Designing a helical minibinder against ribosomal protein bL9

A long helical surface lined with lysine, glutamate and glutamine poses an awkward chemical problem: a binder must pack against flexible side chains while accommodating their polar tips. The target here was large ribosomal subunit protein bL9 from Microcystis aeruginosa. All structures and binding outcomes below came from computation, not measurement.

Target sequence: MAKRMQVILNQKVSKLGENGDVVEVAPGYARNYLIPQGVAVLATKGAIKQAEFRKEKERQRLLAEKQEAETRKTAIEKLSPYSIPKQVGENEAIFGTVTSQDVATVILENAKLEIDRRGITVPDIGQLGVYKVQVKLHPEVSADIEIKVIAQ

Starting binder sequence: SPEIKNQIKNNIKTIKKKIRVIKKLIKVIIKIIPAGGGKDDDLVAEFYDIMIELNRVETKIEIQTKTIKFSINVAEALQ

This is the structural model for those sequences.
């Protein structure tokens, strides 16, 4: 079995790994190229654990973001439906429409949660009624709520 | 009760502050440990293990605190 040497990459290396990866390489490649060029450092036990700490810190940050989005989803879904009053004309037609800003505002007023309106998908609303609206809170988390458009 | 809620909030704030101080001290200790191998390298690894555990505890506290806050907000909104 050929001997292998562990190094930690300081940058992306094509077909080998990403910045911060612990990889096994031929000793000559490490000693004569990767380490002298500053592309990698020797994977001592402390250096390996430091790299693990950085990766785990990022993993914990992403976990907290996703979990918070899931908690926000539960909260705004439990308070659905949300009522938005609009001025009406003939045949229950409303003056204007319901915008993503209108939805963000009613969620803020009722759930006390500030939502980025750019993640809100509102159908074309021109009449009174109940409409389904999707609120994207995180790339992997979306809430489905109902908007009840009522006469003012 | 409002008194119990304030005590819990203050205790959480104190715990977060203590964790932050411990993390700062560990960072200083790691910086003064000589570079090399052997026992010094093992010690650096142990301190990073502690840092990993402290970050996990902080994340758990943050998630639980926000979950409780949202649950209270929902309960108040349904009143």
């Amino acid at each position: 079995m050929a001997k292998r040497m562990q190094v930690i990459l300081n940058q992306k290396v094509s077909k080998l790994g990403e910045n911060g990866d612990v990889v096994e390489v031929a000793p000559g490649y490490a000693r004569n190229y990767l380490i002298p060029q500053g592309v990698a450092v020797l994977a001592t036990k402390g250096a390996i654990k430091q790299a693990e700490f950085r990766k785990e810190k990022e993993r914990q940050r992403l976990l907290a973001e996703k979990q918070e989005a899931e908690t926000r989803k539960t909260a705004i879904e439990k308070l659905s439906p949300y009522s938005i009053p609009k001025q009406v004309g003939e045949n229950e037609a409303i003056f204007g429409t319901v915008t993503s800003q209108d939805v963000a505002t009613v969620i803020l007023e009722n759930a006390k949660l500030e939502i980025d309106r750019r993640g809100i998908t509102v159908p074309d609303i021109g009449q009174l009624g109940v409409y389904k609206v999707q609120v994207k809170l995180h790339p992997e988390v979306s809430a489905d709520i109902e908007i009840k458009v009522i006469a003012q | 009760s409002p008194e119990i809620k304030n005590q819990i909030k203050n205790n959480i704030k104190t715990i977060k502050k203590k964790i932050r101080v411990i993390k700062k001290l560990i960072k200083v200790i790691i910086k003064i440990i000589p570079a090399g191998g052997g026992k010094d390298d093992d010690l650096v690894a142990e301190f990073y293990d502690i840092m990993i555990e402290l970050n996990r505890v902080e994340t758990k506290i943050e998630i639980q605190t926000k979950t409780i806050k949202f649950s209270i907000n929902v309960a108040e909104a349904l009143q």

The 79-residue binder laid its second helix along the site, from target Thr44 toward target Leu79 and Leu113. Every swap was made in the binder, and each trial was built on and compared with the running best, initially the starting design.

1. Leucine in place of Asp41, phenylalanine in place of Tyr48 and leucine in place of Glu76 sharply reduced predicted binding. Asp41 had hydrogen-bonded to target Thr44 and the backbone of Lys45 and Gly46, and Tyr48 to target Gln50; Glu76 had no lasting contact. The new side chains could not make such bonds, but no reliable complex emerged to show which loss mattered.

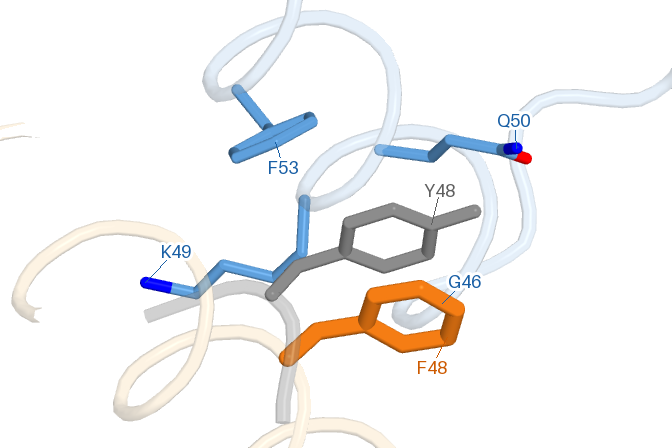
Phenylalanine (orange, new) in place of Tyr48 (gray, old), near target Gly46, Lys49, Gln50 and Phe53 (blue). These views use one predicted model apiece and draw its polar contacts as dashes; a bond that most other predictions lack is treated as absent in the text.

2. Leucine in place of Ala45, glutamine in place of Asn55 and methionine in place of Ala77 were strongly disfavored by the calculation. Gln55 packed against target Lys57 and Gln60, and Met77 extended to target Ala111 and Lys112. Leu45 still met target Lys45 and Lys49, but binder Asp41 lost its bonds to target Thr44 and Lys45, possibly outweighing the added packing.

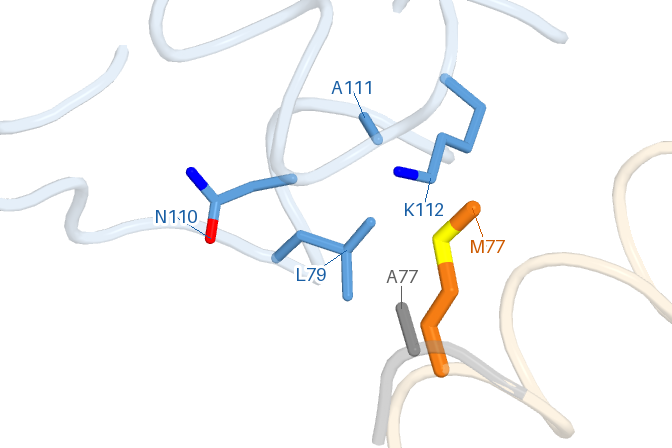
Methionine in place of Ala77, near target Leu79, Asn110, Ala111 and Lys112.

3. Glutamate in place of Lys23 and isoleucine in place of Phe70 improved predicted binding, and both were carried forward. Ile70 kept the ring's contacts with target Thr71 and Leu113 but gave up Arg72, while position 23 remained off the interface. Binder Asn55 settled against target Lys57, and binder Thr59 lost its bond to target Gln60. A smaller hydrophobic group may have fitted better, though neither swap was tested alone.

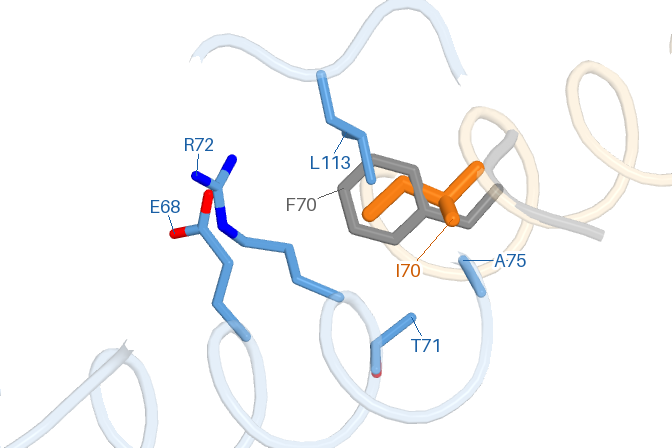
Isoleucine in place of Phe70, near target Glu68, Thr71, Arg72, Ala75 and Leu113.

4. With asparagine in place of Asp41 and glycine in place of Ala45, computed binding went down. Asn41 rested on target Lys45 without the aspartate's hydrogen bonds, and Gly45 only grazed target Lys49. Glycine removed a packing methyl group and also tends to loosen helices.

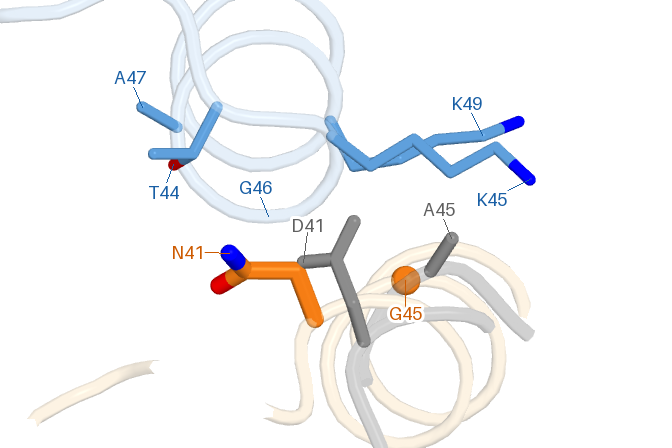
Asparagine in place of Asp41 and glycine in place of Ala45, near target Thr44 to Ala47 and Lys49.

5. Threonine in place of Asp41 and phenylalanine in place of Ala45 ranked far lower. Thr41 made no hydrogen bonds to the target, and Phe45 reached only the lysines that alanine already touched. Binder Asp42 lost its salt bridge to target Lys45, and binder Val44 and Tyr48 also lost contacts, suggesting that this end had been displaced.

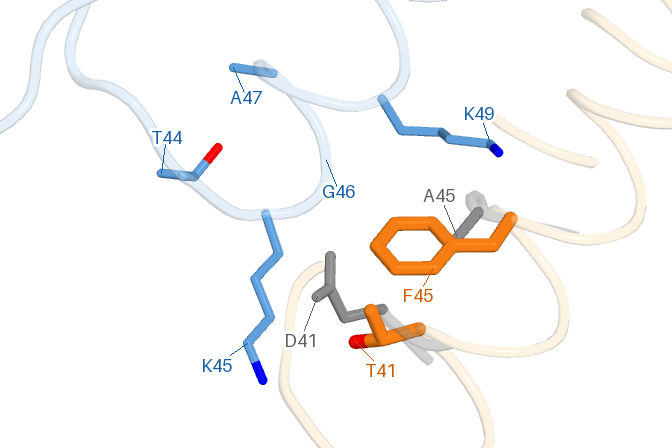
Threonine in place of Asp41 and phenylalanine in place of Ala45, near target Thr44 to Ala47 and Lys49.

6. Glutamine in place of Tyr48 and alanine in place of Asp49 greatly reduced predicted binding, leaving no dependable model of the complex. The ring had packed against target Lys49, Gln50 and Phe53, and the aspartate had formed a salt bridge with that same lysine. Either loss could have been responsible.

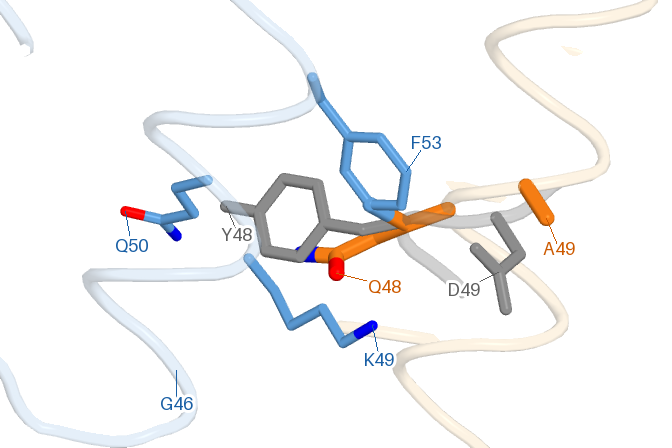
Glutamine in place of Tyr48 and alanine in place of Asp49, near target Gly46, Lys49, Gln50 and Phe53.

7. Phenylalanine in place of Tyr48 and threonine in place of Asn55 ranked lower. Phe48 preserved the ring's packing but lacked the hydroxyl that bonded to target Gln50. Thr55 touched target Gln60 as well as Lys57, and binder Thr59 regained its bond to Gln60, apparently without compensating.

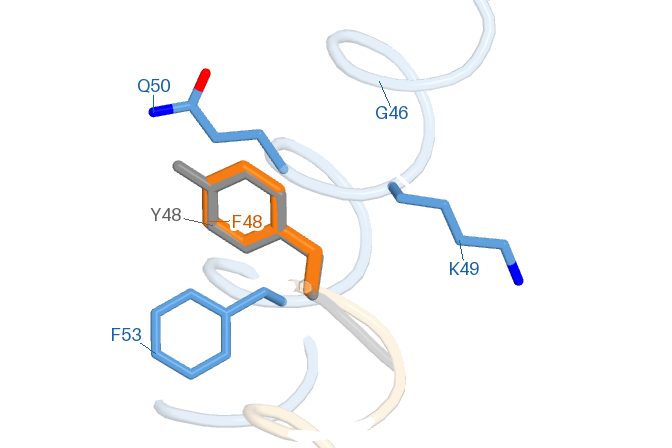
Phenylalanine in place of Tyr48, near target Gly46, Lys49, Gln50 and Phe53.

8. Tyrosine in place of Arg56 and phenylalanine in place of Leu78 were disfavored by the calculation. Tyr56 still packed against target Gln60 but could not replace the salt bridge to Glu56. Phe78 found no partners beyond leucine's, target Lys78 and Leu79, and binder Thr67 lost its hydrogen bond to target Thr71.

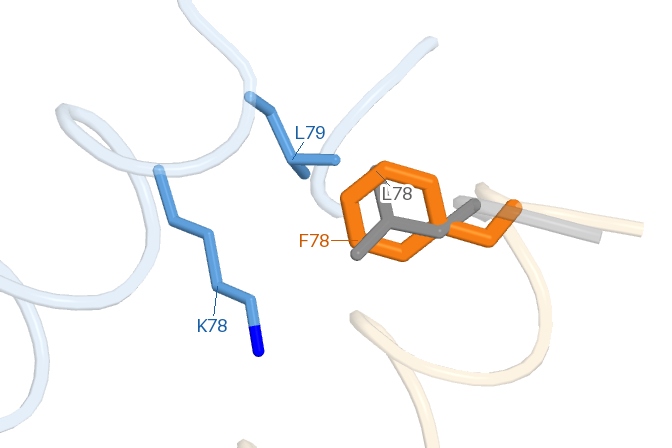
Phenylalanine in place of Leu78, near target Lys78 and Leu79.

9. Leucine in place of Asp41 and phenylalanine in place of Ala45 sent computed binding down. Leu41 touched only target Lys45 and offered no hydrogen-bond acceptor. As in trial 5, binder Asp42 lost its salt bridge and binder Val44 left target Gly46, hinting that the ring crowded a close approach.

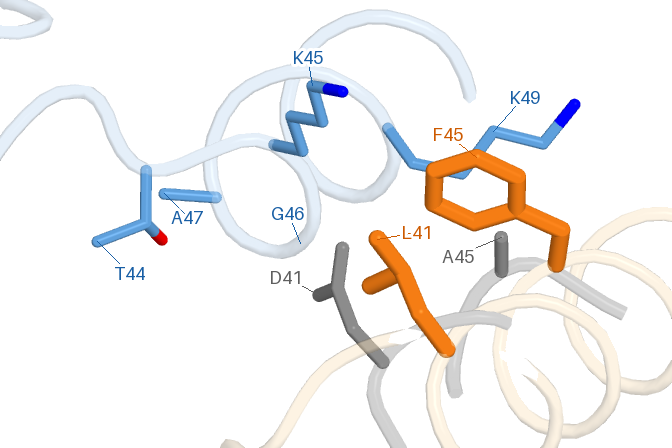
Leucine in place of Asp41 and phenylalanine in place of Ala45, near target Thr44 to Ala47 and Lys49.

10. With lysine in place of Asp41, glutamine in place of Thr67 and aspartate in place of Asn73, predicted binding was reduced. Lys41 merely brushed target Gly46; a positive group is a poor partner for the backbone NH groups exposed where a helix begins. Gln67 kept the packing against target Thr71 but lost the hydrogen bond, while Asp73 still lay against target Lys112.

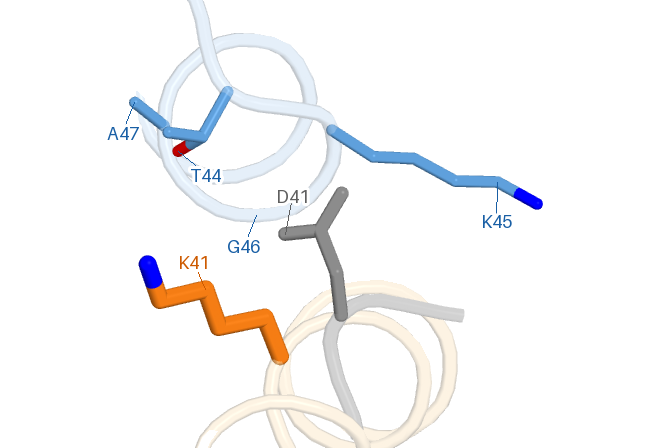
Lysine in place of Asp41, near target Thr44 to Ala47.

11. Glycine in place of Ala45, isoleucine in place of Arg56 and lysine in place of Glu62 ranked lower. Glycine again thinned the packing, and Lys62 lost a marginal contact with target Ala64. Ile56 retained target Gln60 but not the salt bridge to Glu56. Escaping the like charge of target Arg59 did not appear to repay these losses.

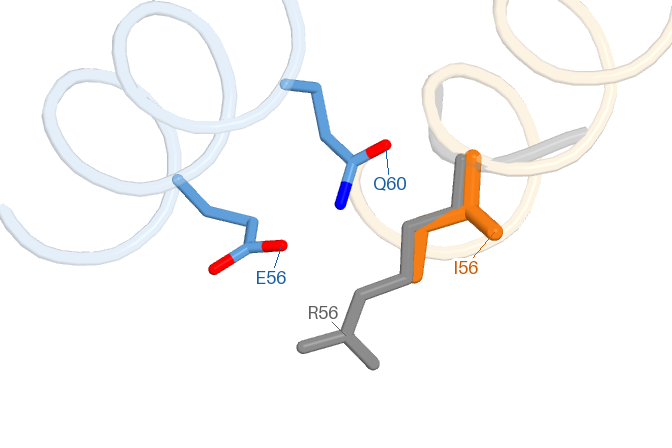
Isoleucine in place of Arg56, near target Glu56 and Gln60.

12. Histidine in place of Thr67 and threonine in place of Ala77 left predicted binding essentially unchanged. His67 packed against target Thr71 without the former hydrogen bond, and Thr77 kept the contact with target Leu79. That bond therefore seemed dispensable, and the running best was retained.

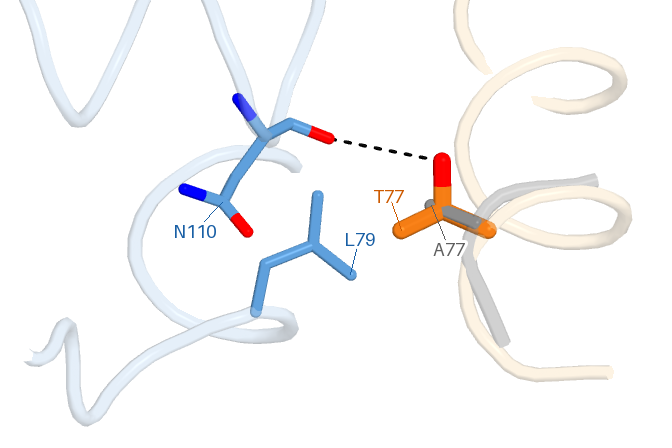
Threonine in place of Ala77, near target Leu79 and Asn110.

13. Glycine in place of Ala45, asparagine in place of Tyr48 and histidine in place of Leu78 were heavily disfavored by the calculation. The binder could not be placed with confidence. Together the swaps stripped nonpolar surface from positions that had packed against target Lys49, Phe53 and Leu79, a plausible cause.

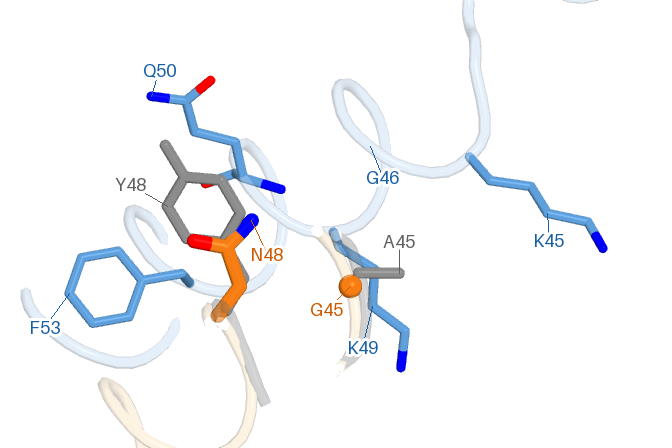
Asparagine in place of Tyr48 and glycine in place of Ala45, near target Lys45, Gly46, Lys49, Gln50 and Phe53.

14. Glutamine in place of Asp41 and isoleucine in place of Leu78 ranked about level and were not carried forward. Unlike asparagine earlier, Gln41 kept hydrogen bonds to target Thr44 and the Gly46 backbone, suggesting that negative charge was not essential. Ile78 held target Lys78 but released Leu79.

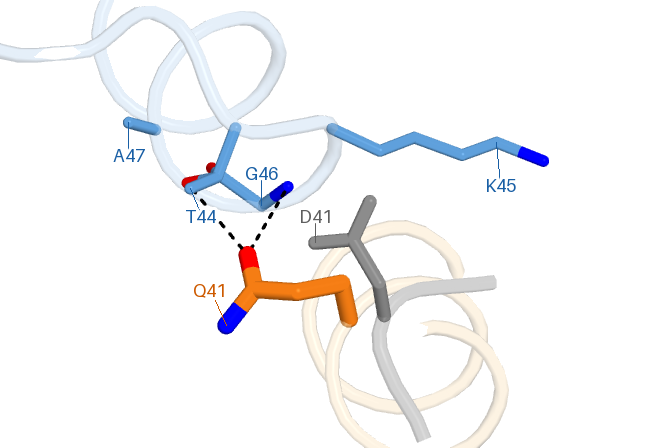
Glutamine in place of Asp41, near target Thr44 to Ala47.

15. With leucine in place of Asn11, phenylalanine in place of Tyr48 and threonine in place of Asn55, computed binding went up, and this became the running best. Phe48 and Thr55 made the same contacts as in trial 7, which ranked lower and differed only at position 11. Leu11 thus made the difference, yet had no steady contact with the target. It may have stabilized the binder's first helix, but the contacts did not explain the gain.

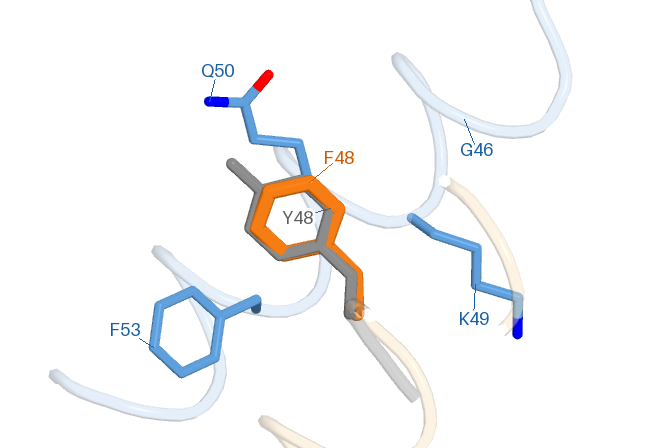
Phenylalanine in place of Tyr48, near target Gly46, Lys49, Gln50 and Phe53.

16. Glutamate in place of Asp41 and valine in place of Ile52 left computed binding about level, so neither was kept. Like glutamine, Glu41 bonded to target Thr44 and the Gly46 backbone. The shorter Val52 lost target Glu52 but still covered Phe53 and Glu56, which apparently sufficed.

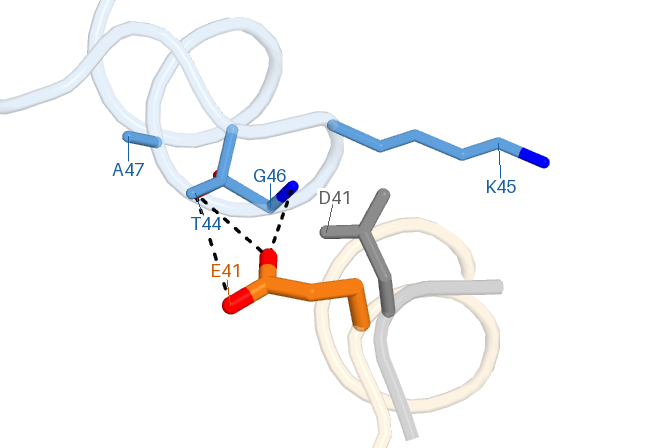
Glutamate in place of Asp41, near target Thr44 to Ala47.

17. Histidine in place of Asp41 and valine in place of Ala45 also ranked about the same, and the running best stood. Val45 preserved packing against target Lys45 and Lys49. His41 lay against target Thr44 without hydrogen bonds, so those bonds were not indispensable. Contact with Thr44 was what the tolerated replacements at position 41 shared.

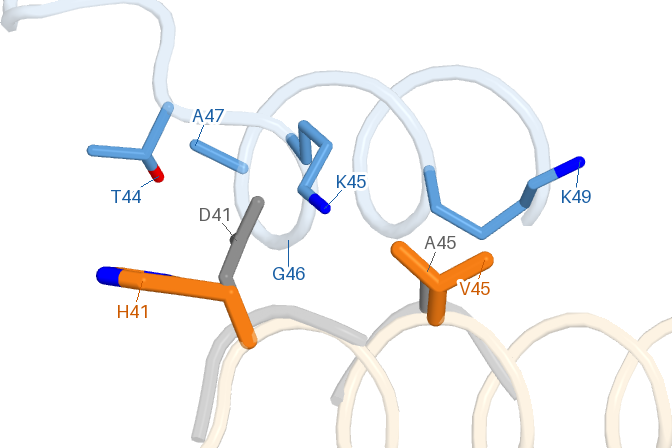
Histidine in place of Asp41 and valine in place of Ala45, near target Thr44 to Ala47 and Lys49.

The best design overall came from trial 15. It carried Leu11, Glu23, Phe48, Thr55 and Ile70, and its predicted binding was far above that of the start, with a confidently modelled interface.

Final binder sequence: SPEIKNQIKNLIKTIKKKIRVIEKLIKVIIKIIPAGGGKDDDLVAEFFDIMIELTRVETKIEIQTKTIKISINVAEALQ

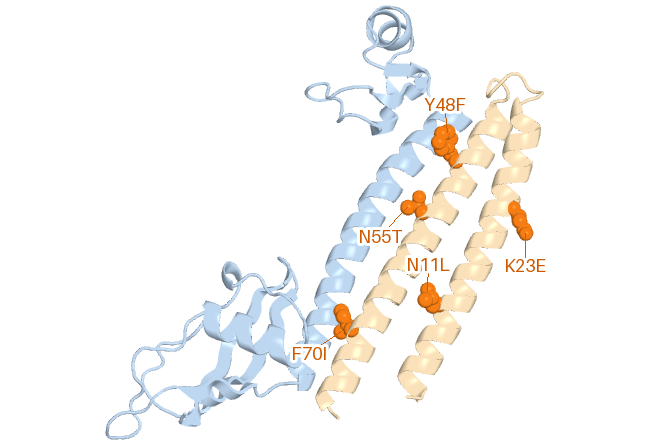
The final complex, with the target pale blue, the binder pale orange and side chains that differ from the start as orange spheres.

The predictions favored a helix that matched this long site throughout, although grouped swaps left individual contributions uncertain. At one end, binder position 41 was best served by a side chain that reached target Thr44: aspartate, glutamate, glutamine or histidine. Position 45 suited alanine or valine. In the middle, the favored designs held an aromatic ring at 48 and a branched hydrophobic group at 52 against target Phe53, with binder Asp42, Asp49, Arg56 and Lys66 pairing with target Lys45, Lys49, Glu56 and Glu68. At the far end, binder Ile70 met target Thr71 and Leu113, while binder Val74, Ala77 and Leu78 gathered around target Leu79. Away from the interface, leucine was favored at 11.

The calculation disfavored combinations that put asparagine, threonine, leucine or lysine at 41, glycine or bulky groups at 45, a polar amide at 48, or an uncharged residue at 49 or 56.